Mutational analysis of a minibinder against a carboxypeptidase regulatory-like domain

The target is a carboxypeptidase regulatory-like domain-containing protein from Planctomycetaceae, and the sequence used may represent one domain of it. Its site consists of several loops and strands, together with a largely hydrophobic helix near the N terminus.

Target sequence: MIWTKSVKELIVLCAIFTIFGCGNSEPKGGPRAKTVPLTGTVLVDGKPEEGVTVSCHPVNGGVNNRVLSGTTDASGKVFISTYVSGDGVPPGEYTLTFKWVEKGPGSEKDLLKGRYTNPEKSEHKVTATEGQAADLNEINLKTK

Starting binder, a helical design of 84 residues: SEEEEEEMIEEYRYTVRKLMREFFKIVMKSGSPGKIREFKRKHLNFLRAIYRKLREIQKRNPGNKKLKSLIRSIKRFIEMIESA

Modelled complex:
Amino acid sequence: MIWTKSVKELIVLCAIFTIFGCGNSEPKGGPRAKTVPLTGTVLVDGKPEEGVTVSCHPVNGGVNNRVLSGTTDASGKVFISTYVSGDGVPPGEYTLTFKWVEKGPGSEKDLLKGRYTNPEKSEHKVTATEGQAADLNEINLKTK
Amino acid sequence: SEEEEEEMIEEYRYTVRKLMREFFKIVMKSGSPGKIREFKRKHLNFLRAIYRKLREIQKRNPGNKKLKSLIRSIKRFIEMIESA
Repeated sequence: MIWTKSVKELIVLCAIFTIFGCGNSEPKGGPRAKTVPLTGTVLVDGKPEEGVTVSCHPVNGGVNNRVLSGTTDASGKVFISTYVSGDGVPPGEYTLTFKWVEKGPGSEKDLLKGRYTNPEKSEHKVTATEGQAADLNEINLKTK
Repeated sequence: SEEEEEEMIEEYRYTVRKLMREFFKIVMKSGSPGKIREFKRKHLNFLRAIYRKLREIQKRNPGNKKLKSLIRSIKRFIEMIESA
């Protein structure tokens, strides 16, 4: 009964959204660069934490205006995405930034207090090499 | 640039709508808990990353009503998936 009620509400929303969603326009983006997997684990104050967004910033140019990020799961694992879930990043050198937004609708409070948001001051870097999965290993962040 | 940013927003809109259709097909066909869990495992954190990226763009473009509507739709979709 409870599951059936939720499914009915989902179906109604689906139908409305599908009708009002404007169609099947192809995206204008150009050719996709090849990507290599990029994964890691984030610890905050020594504990794996969910909801930490890891963003990758190209150092010497590269793919523009794509996600280049991922959000940690309940185990603190992150799988970076560029074009599709978990595809990683194009080969290149990246600096990393981190933001941990408090759960809740519309919340913009960064639990890391902006300590890790400036790519120019980041001490976290990774190089993604064609044909090789890249691993961030353990990234240790502090709330202070 | 503004043009590159708008192009990225349209790419994300298309991607999110494609994922919405995929999720709703699972629900309408059988609603299998296993297929729902697999969809969550594959896509939920990617949708969260898209959401966060678009929120950052919104801060630079607070008057963009289409972007605001897209962000709201993605948030509702994420909440729906989380509760499924």

All structures and effects on binding described here are computed from a model's assessment of the interface, and none is measured. Each candidate is compared with the parent sequence, the best design up to that point. Mutated positions always belong to the binder.

The first candidate, E to D at position 7, leaves predicted binding essentially unchanged. Either side chain, in the binder's first helix, only grazes target K28. The pose shifts, bringing binder M20 against target I16 and F20 while binder Y14 leaves target S25. The mutation is not retained.

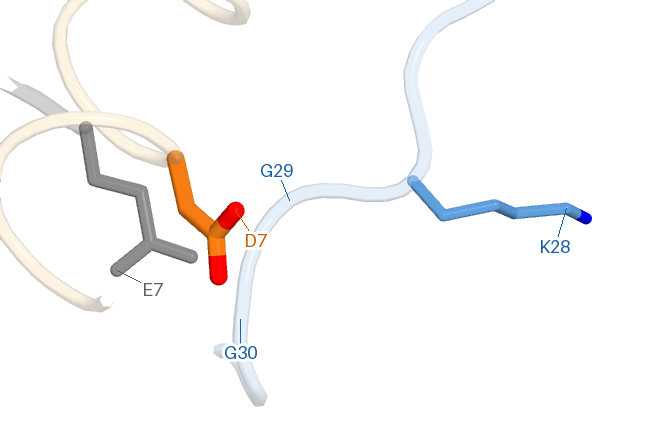
E to D at position 7 near target K28, G29 and G30, with the old side chain gray, the new one orange and target residues blue. Each close-up shows one of several predicted models, with close polar atoms joined by dashes; the text counts only contacts that most of the models share.

With N to G at position 45, in the second helix, the modelled interface improves. The asparagine skims target T71, T72 and D73, whereas glycine only brushes T71. Binder H43 gains a hydrogen bond to target S85, so removing an unproductive side chain may let the helix settle better. This candidate becomes the parent sequence.

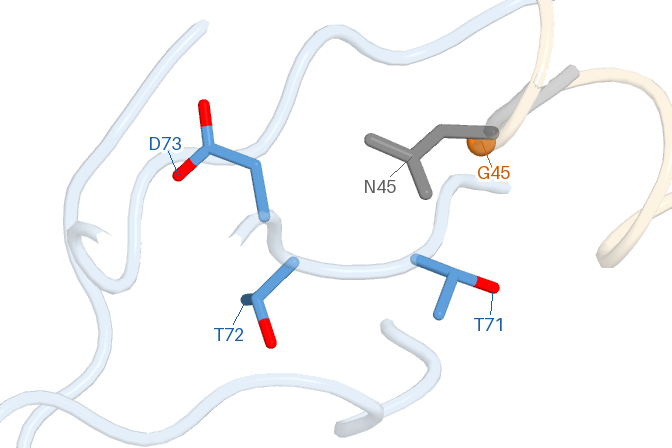
N to G at position 45, beside target T71, T72 and D73.

Mutating Y to T at position 14 makes predicted binding much weaker. Tyrosine lies against target E26 and P27, but threonine reaches only E26. Aromatic rings pack well on proline, and losing that pairing probably contributes. Binder E4 also loses a hydrogen bond to target N65.

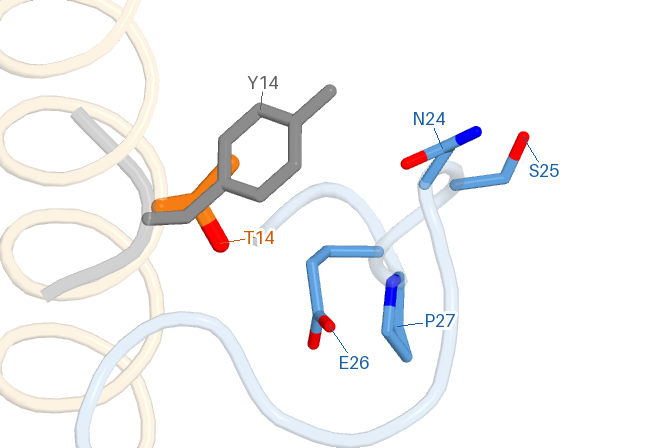
Y to T at position 14, with target N24 through P27.

E to Y at position 4 is expected to hurt considerably. The glutamate, early in the first helix, hydrogen bonds to target N65, while tyrosine finds no lasting partner. The salt bridge from binder R52 to target E108 also disappears, so the cost need not be local.

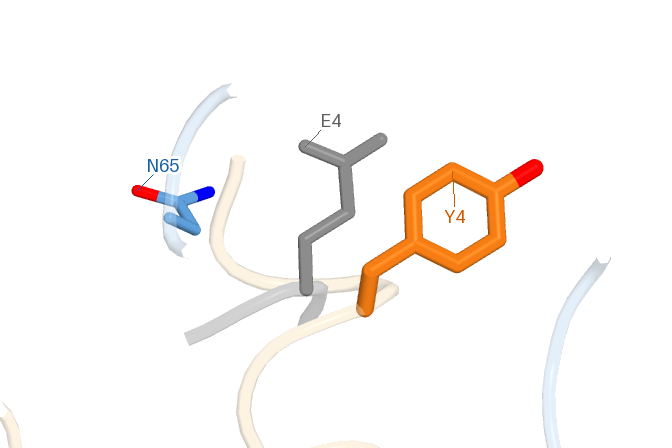
E to Y at position 4, with target N65.

For A to M at position 49, the predicted effect is strongly negative. Alanine in the second helix rests on target G70, and with methionine the binder cannot be placed reliably. A close approach to a strand at glycine plausibly leaves no room for a long side chain.

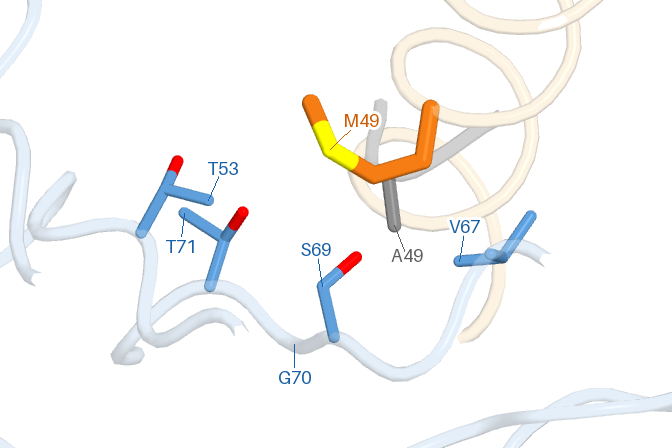
A to M at position 49, facing target V67, S69, G70 and T71.

F to S at position 46 is predicted to be severely damaging. The phenylalanine sits among target V67, S81, Y83, V84 and S85, and the serine variant has no dependable binding geometry. A small polar group presumably cannot fill this partly hydrophobic patch.

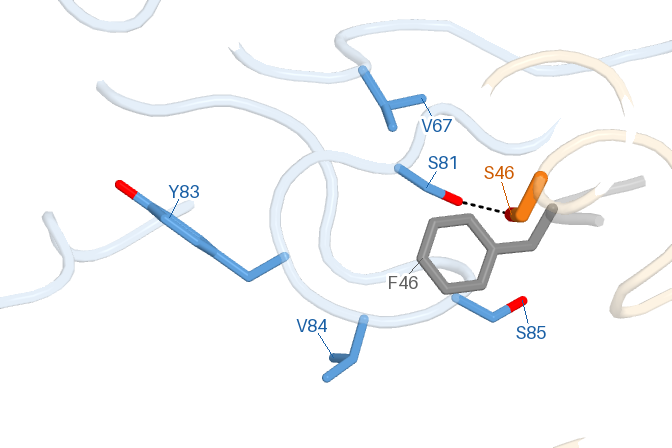
F to S at position 46, among target V67, S81, Y83, V84 and S85.

R to E at position 48 is predicted to be tolerated. The salt bridge to target E50 is lost, but glutamate still lies against target T71, suggesting that this charge pair is dispensable. The parent sequence keeps its arginine.

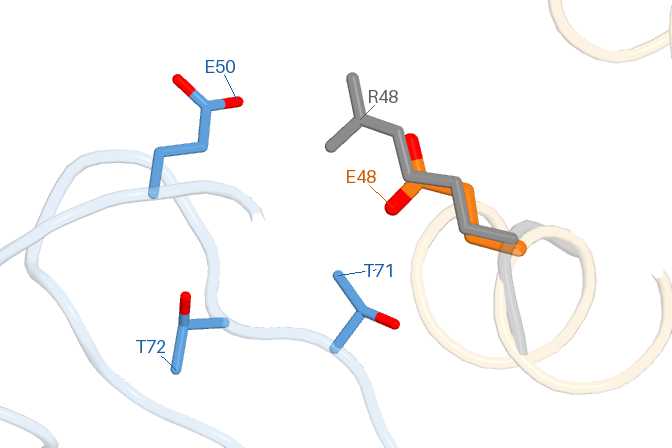
R to E at position 48, with target E50, T71 and T72.

The mutation A to Y at position 49 causes the modelled interface to deteriorate sharply. Where alanine fits against target G70, tyrosine yields no trustworthy pose. As with methionine, crowding is the likely cause.

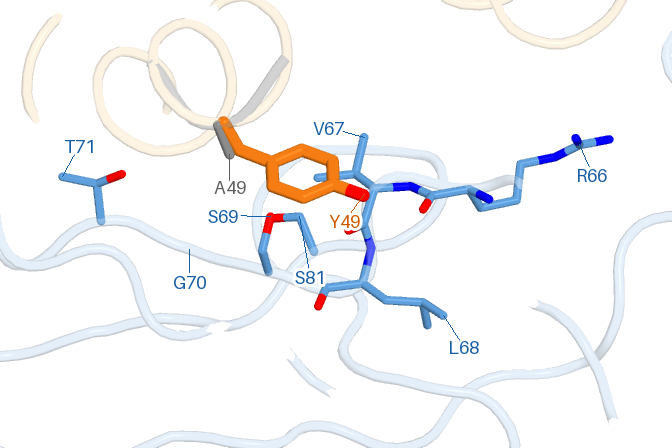
A to Y at position 49, laid onto the parent pose beside target R66 through T71 and S81.

When E to D at position 7 is tried again, now alongside binder G45, predicted binding is stronger. Aspartate gives up the marginal contact with target K28, and binder E4 loses its hydrogen bond to target N65, which is evidently not essential. These contacts do not explain the gain, but the result shows that a mutation's effect can differ between backgrounds. Binder D7 is carried forward.

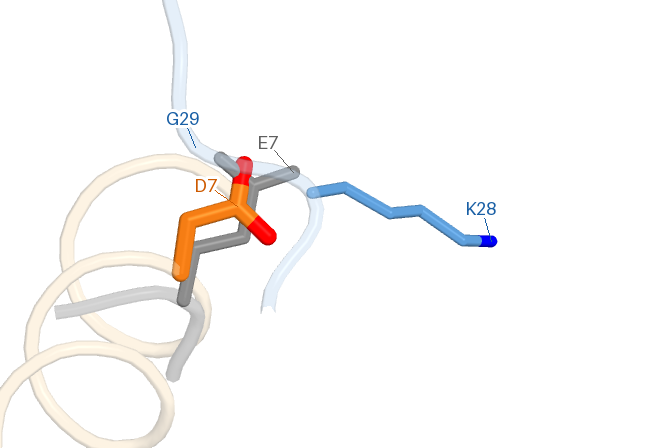
E to D at position 7, near target K28 and G29.

K to I at position 53 has a strongly negative predicted effect. Lysine contacts target V67, and isoleucine adds target N65 and R66. However, the pose shifts, separating binder E11 from target P27 and binder R48 from target E50 and T71. The β-branched side chain may gain local packing at the expense of the wider fit.

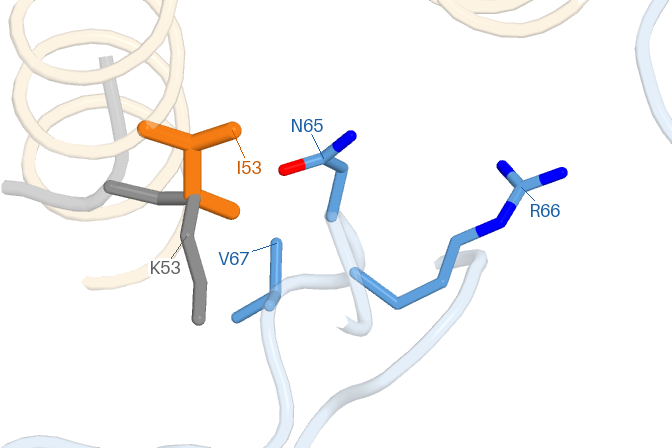
K to I at position 53, against target N65, R66 and V67.

R to N at position 76, in the third helix, is expected to hurt. Neither residue holds a steady contact with the target. The binder moves and its E11 leaves target P27, so the effect seems indirect, perhaps reflecting the poorer helix-forming tendency of asparagine.

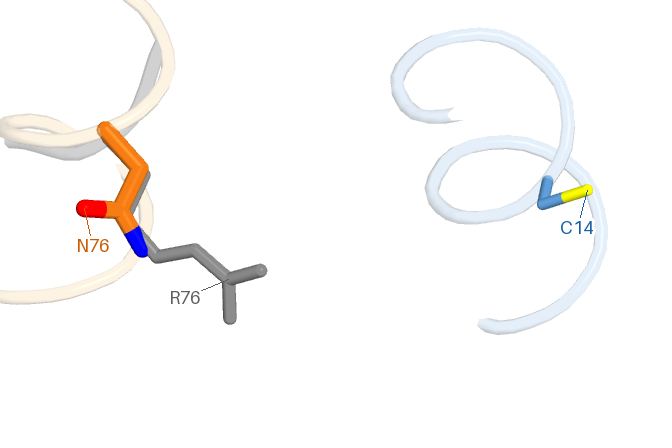
R to N at position 76, with target C14.

A candidate combining E to D at position 11, R to A at position 13 and R to E at position 72 gives weaker predicted binding. Aspartate keeps the salt bridges to target R32 and R66 but packs against R66 instead of target P27. The other two positions lack stable target contacts before and after. Binder A49 also lifts off target S69 and G70, although no single mutation can be blamed.

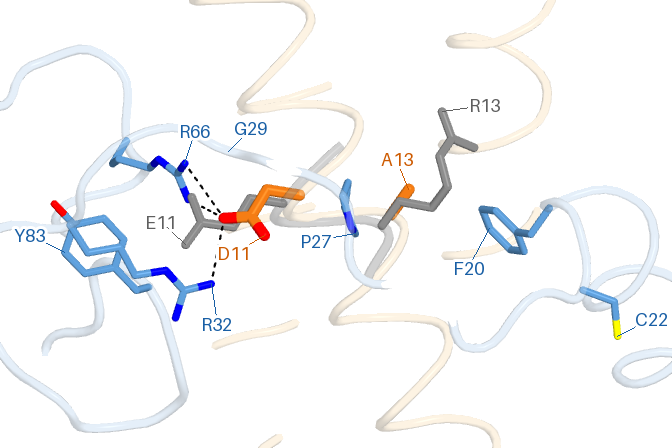
E to D at position 11 and R to A at position 13, with target residues including F20, P27, R32 and R66.

With M to R at position 8, R to I at position 21 and A to Y at position 84, the modelled interface deteriorates greatly. In the parent sequence, M8 packs against target N65 and R66, R21 grazes target N24, and A84 has no steady partner. No reliable complex emerges for the variant. Placing arginine beside target R66 could be repulsive, but that mutation is not tested alone.

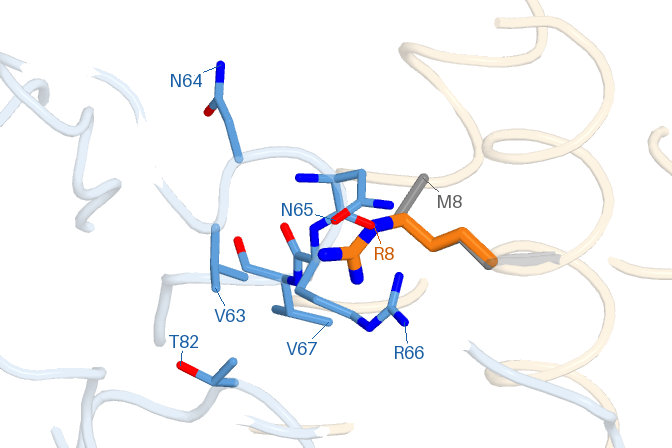
M to R at position 8, laid onto the parent pose near target N64, N65, R66 and V67.

Together, E to K at position 11, K to E at position 42 and R to A at position 52 are predicted to be highly damaging. Binder E11 pairs with target R32 and R66, binder K42 lightly meets target S85, and binder R52 engages target V101 and E108. The variant's placement is uncertain. A lysine facing two arginines is a plausible cause, though the other mutations may contribute.

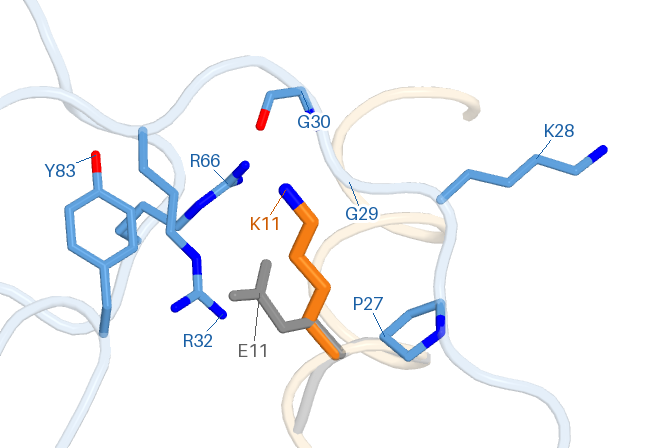
E to K at position 11, laid onto the parent pose near target P27, R32, R66 and Y83.

After Y to F at position 12, predicted binding is weaker. Phenylalanine packs against target R66 and V67 but lacks the hydroxyl that bonds to the V67 backbone. Binder E11 also loses its salt bridge to target R66, suggesting that the hydroxyl helps align this part of the first helix.

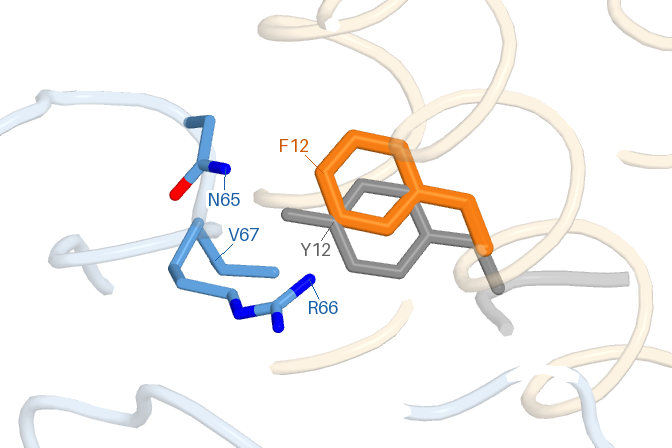
Y to F at position 12, with target N65, R66 and V67.

A to G at position 49 is expected to hurt substantially. Alanine's packing on target S69 and G70 gives way to glancing contacts with target V67 and S69, and binder R48 and R52 lose contacts too. Since larger residues also fare badly, a methyl group appears to match the available space, and alanine may additionally steady the helix.

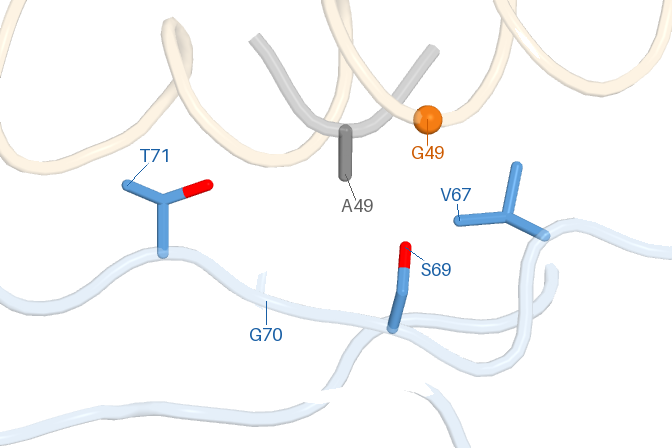
A to G at position 49, facing target V67, S69, G70 and T71.

The combination of E to D at position 11, I to L at position 50 and E to M at position 79 is predicted to be advantageous. Aspartate keeps the salt bridge to target R66 while giving up target P27 and R32. Leucine rests on target V67, which isoleucine scarcely reaches, and position 79 has no steady contact either way. In the shifted pose, binder Y12 gains a hydrogen bond to the backbone of target T82. Better packing around target V67 may help, but the contributions cannot be separated, and all three mutations enter the parent sequence.

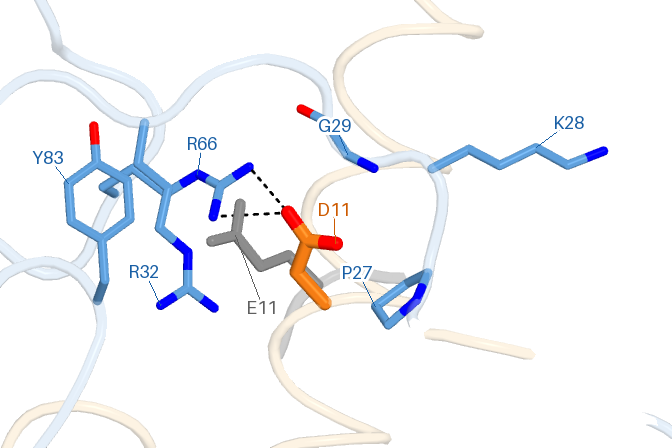
E to D at position 11, with target P27, R32, R66 and Y83.

Introducing M to L at position 28, G to A at position 45 and K to L at position 53 has a roughly neutral predicted effect. Binder L28 gains a contact with target K8, and binder A45, like glycine, only skims target T71. As the pose shifts, binder L53 adds target N65 to its neighbours R66 and V67. Lysine is thus not indispensable, and leucine may differ from isoleucine through its shape or its background. The parent sequence stands.

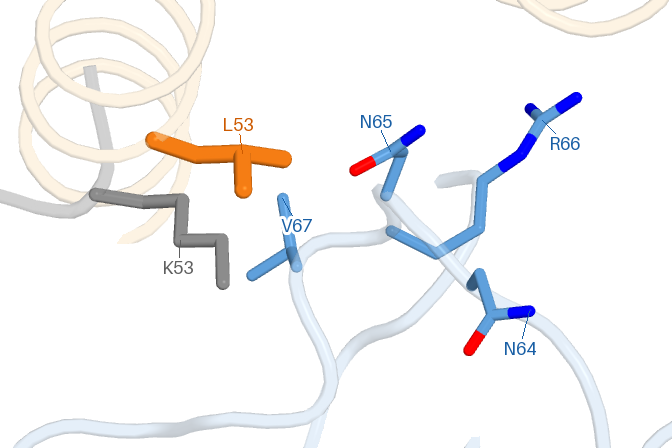
K to L at position 53, beside target N64 through V67.

The best design overall carries D7, D11, G45, L50 and M79. Its interface is modelled with confidence, and its predicted binding is much stronger than that of the starting binder.

Final sequence: SEEEEEDMIEDYRYTVRKLMREFFKIVMKSGSPGKIREFKRKHLGFLRALYRKLREIQKRNPGNKKLKSLIRSIKRFIMMIESA

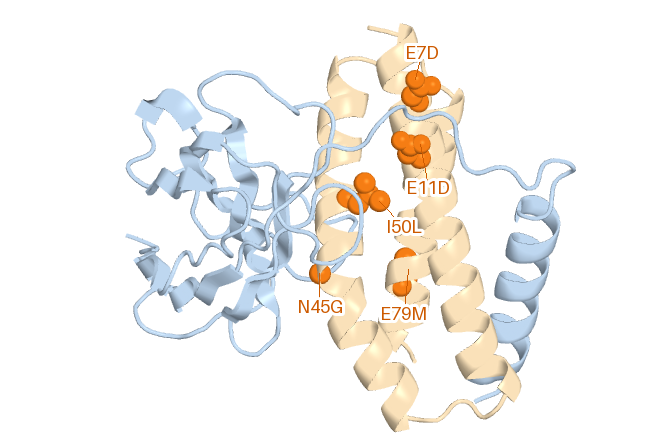
The final complex, with the target pale blue, the binder pale orange and side chains that differ from the start as orange spheres.

The predictions favor a binder whose first two helices meet the target around its R66 and V67. On the first helix, they favor an acid at position 11 facing target R66, tyrosine at 12 to bond with the target backbone, and an aromatic ring at 14 against target P27. On the second, they favor a large hydrophobic ring at 46 against target Y83 and V84, a small residue at 45, and alanine at 49 over target S69 and G70. Aspartate at 7 is favored depending on background, and leucine at 50 is supported only in combination. The changes to avoid are enlarging or shrinking residue 49, removing the rings at 14 and 46 or the hydroxyl at 12, and introducing tyrosine at 4, isoleucine at 53 or asparagine at 76. Positive charge at 8 or 11, near the target's arginines, is probably also unfavorable.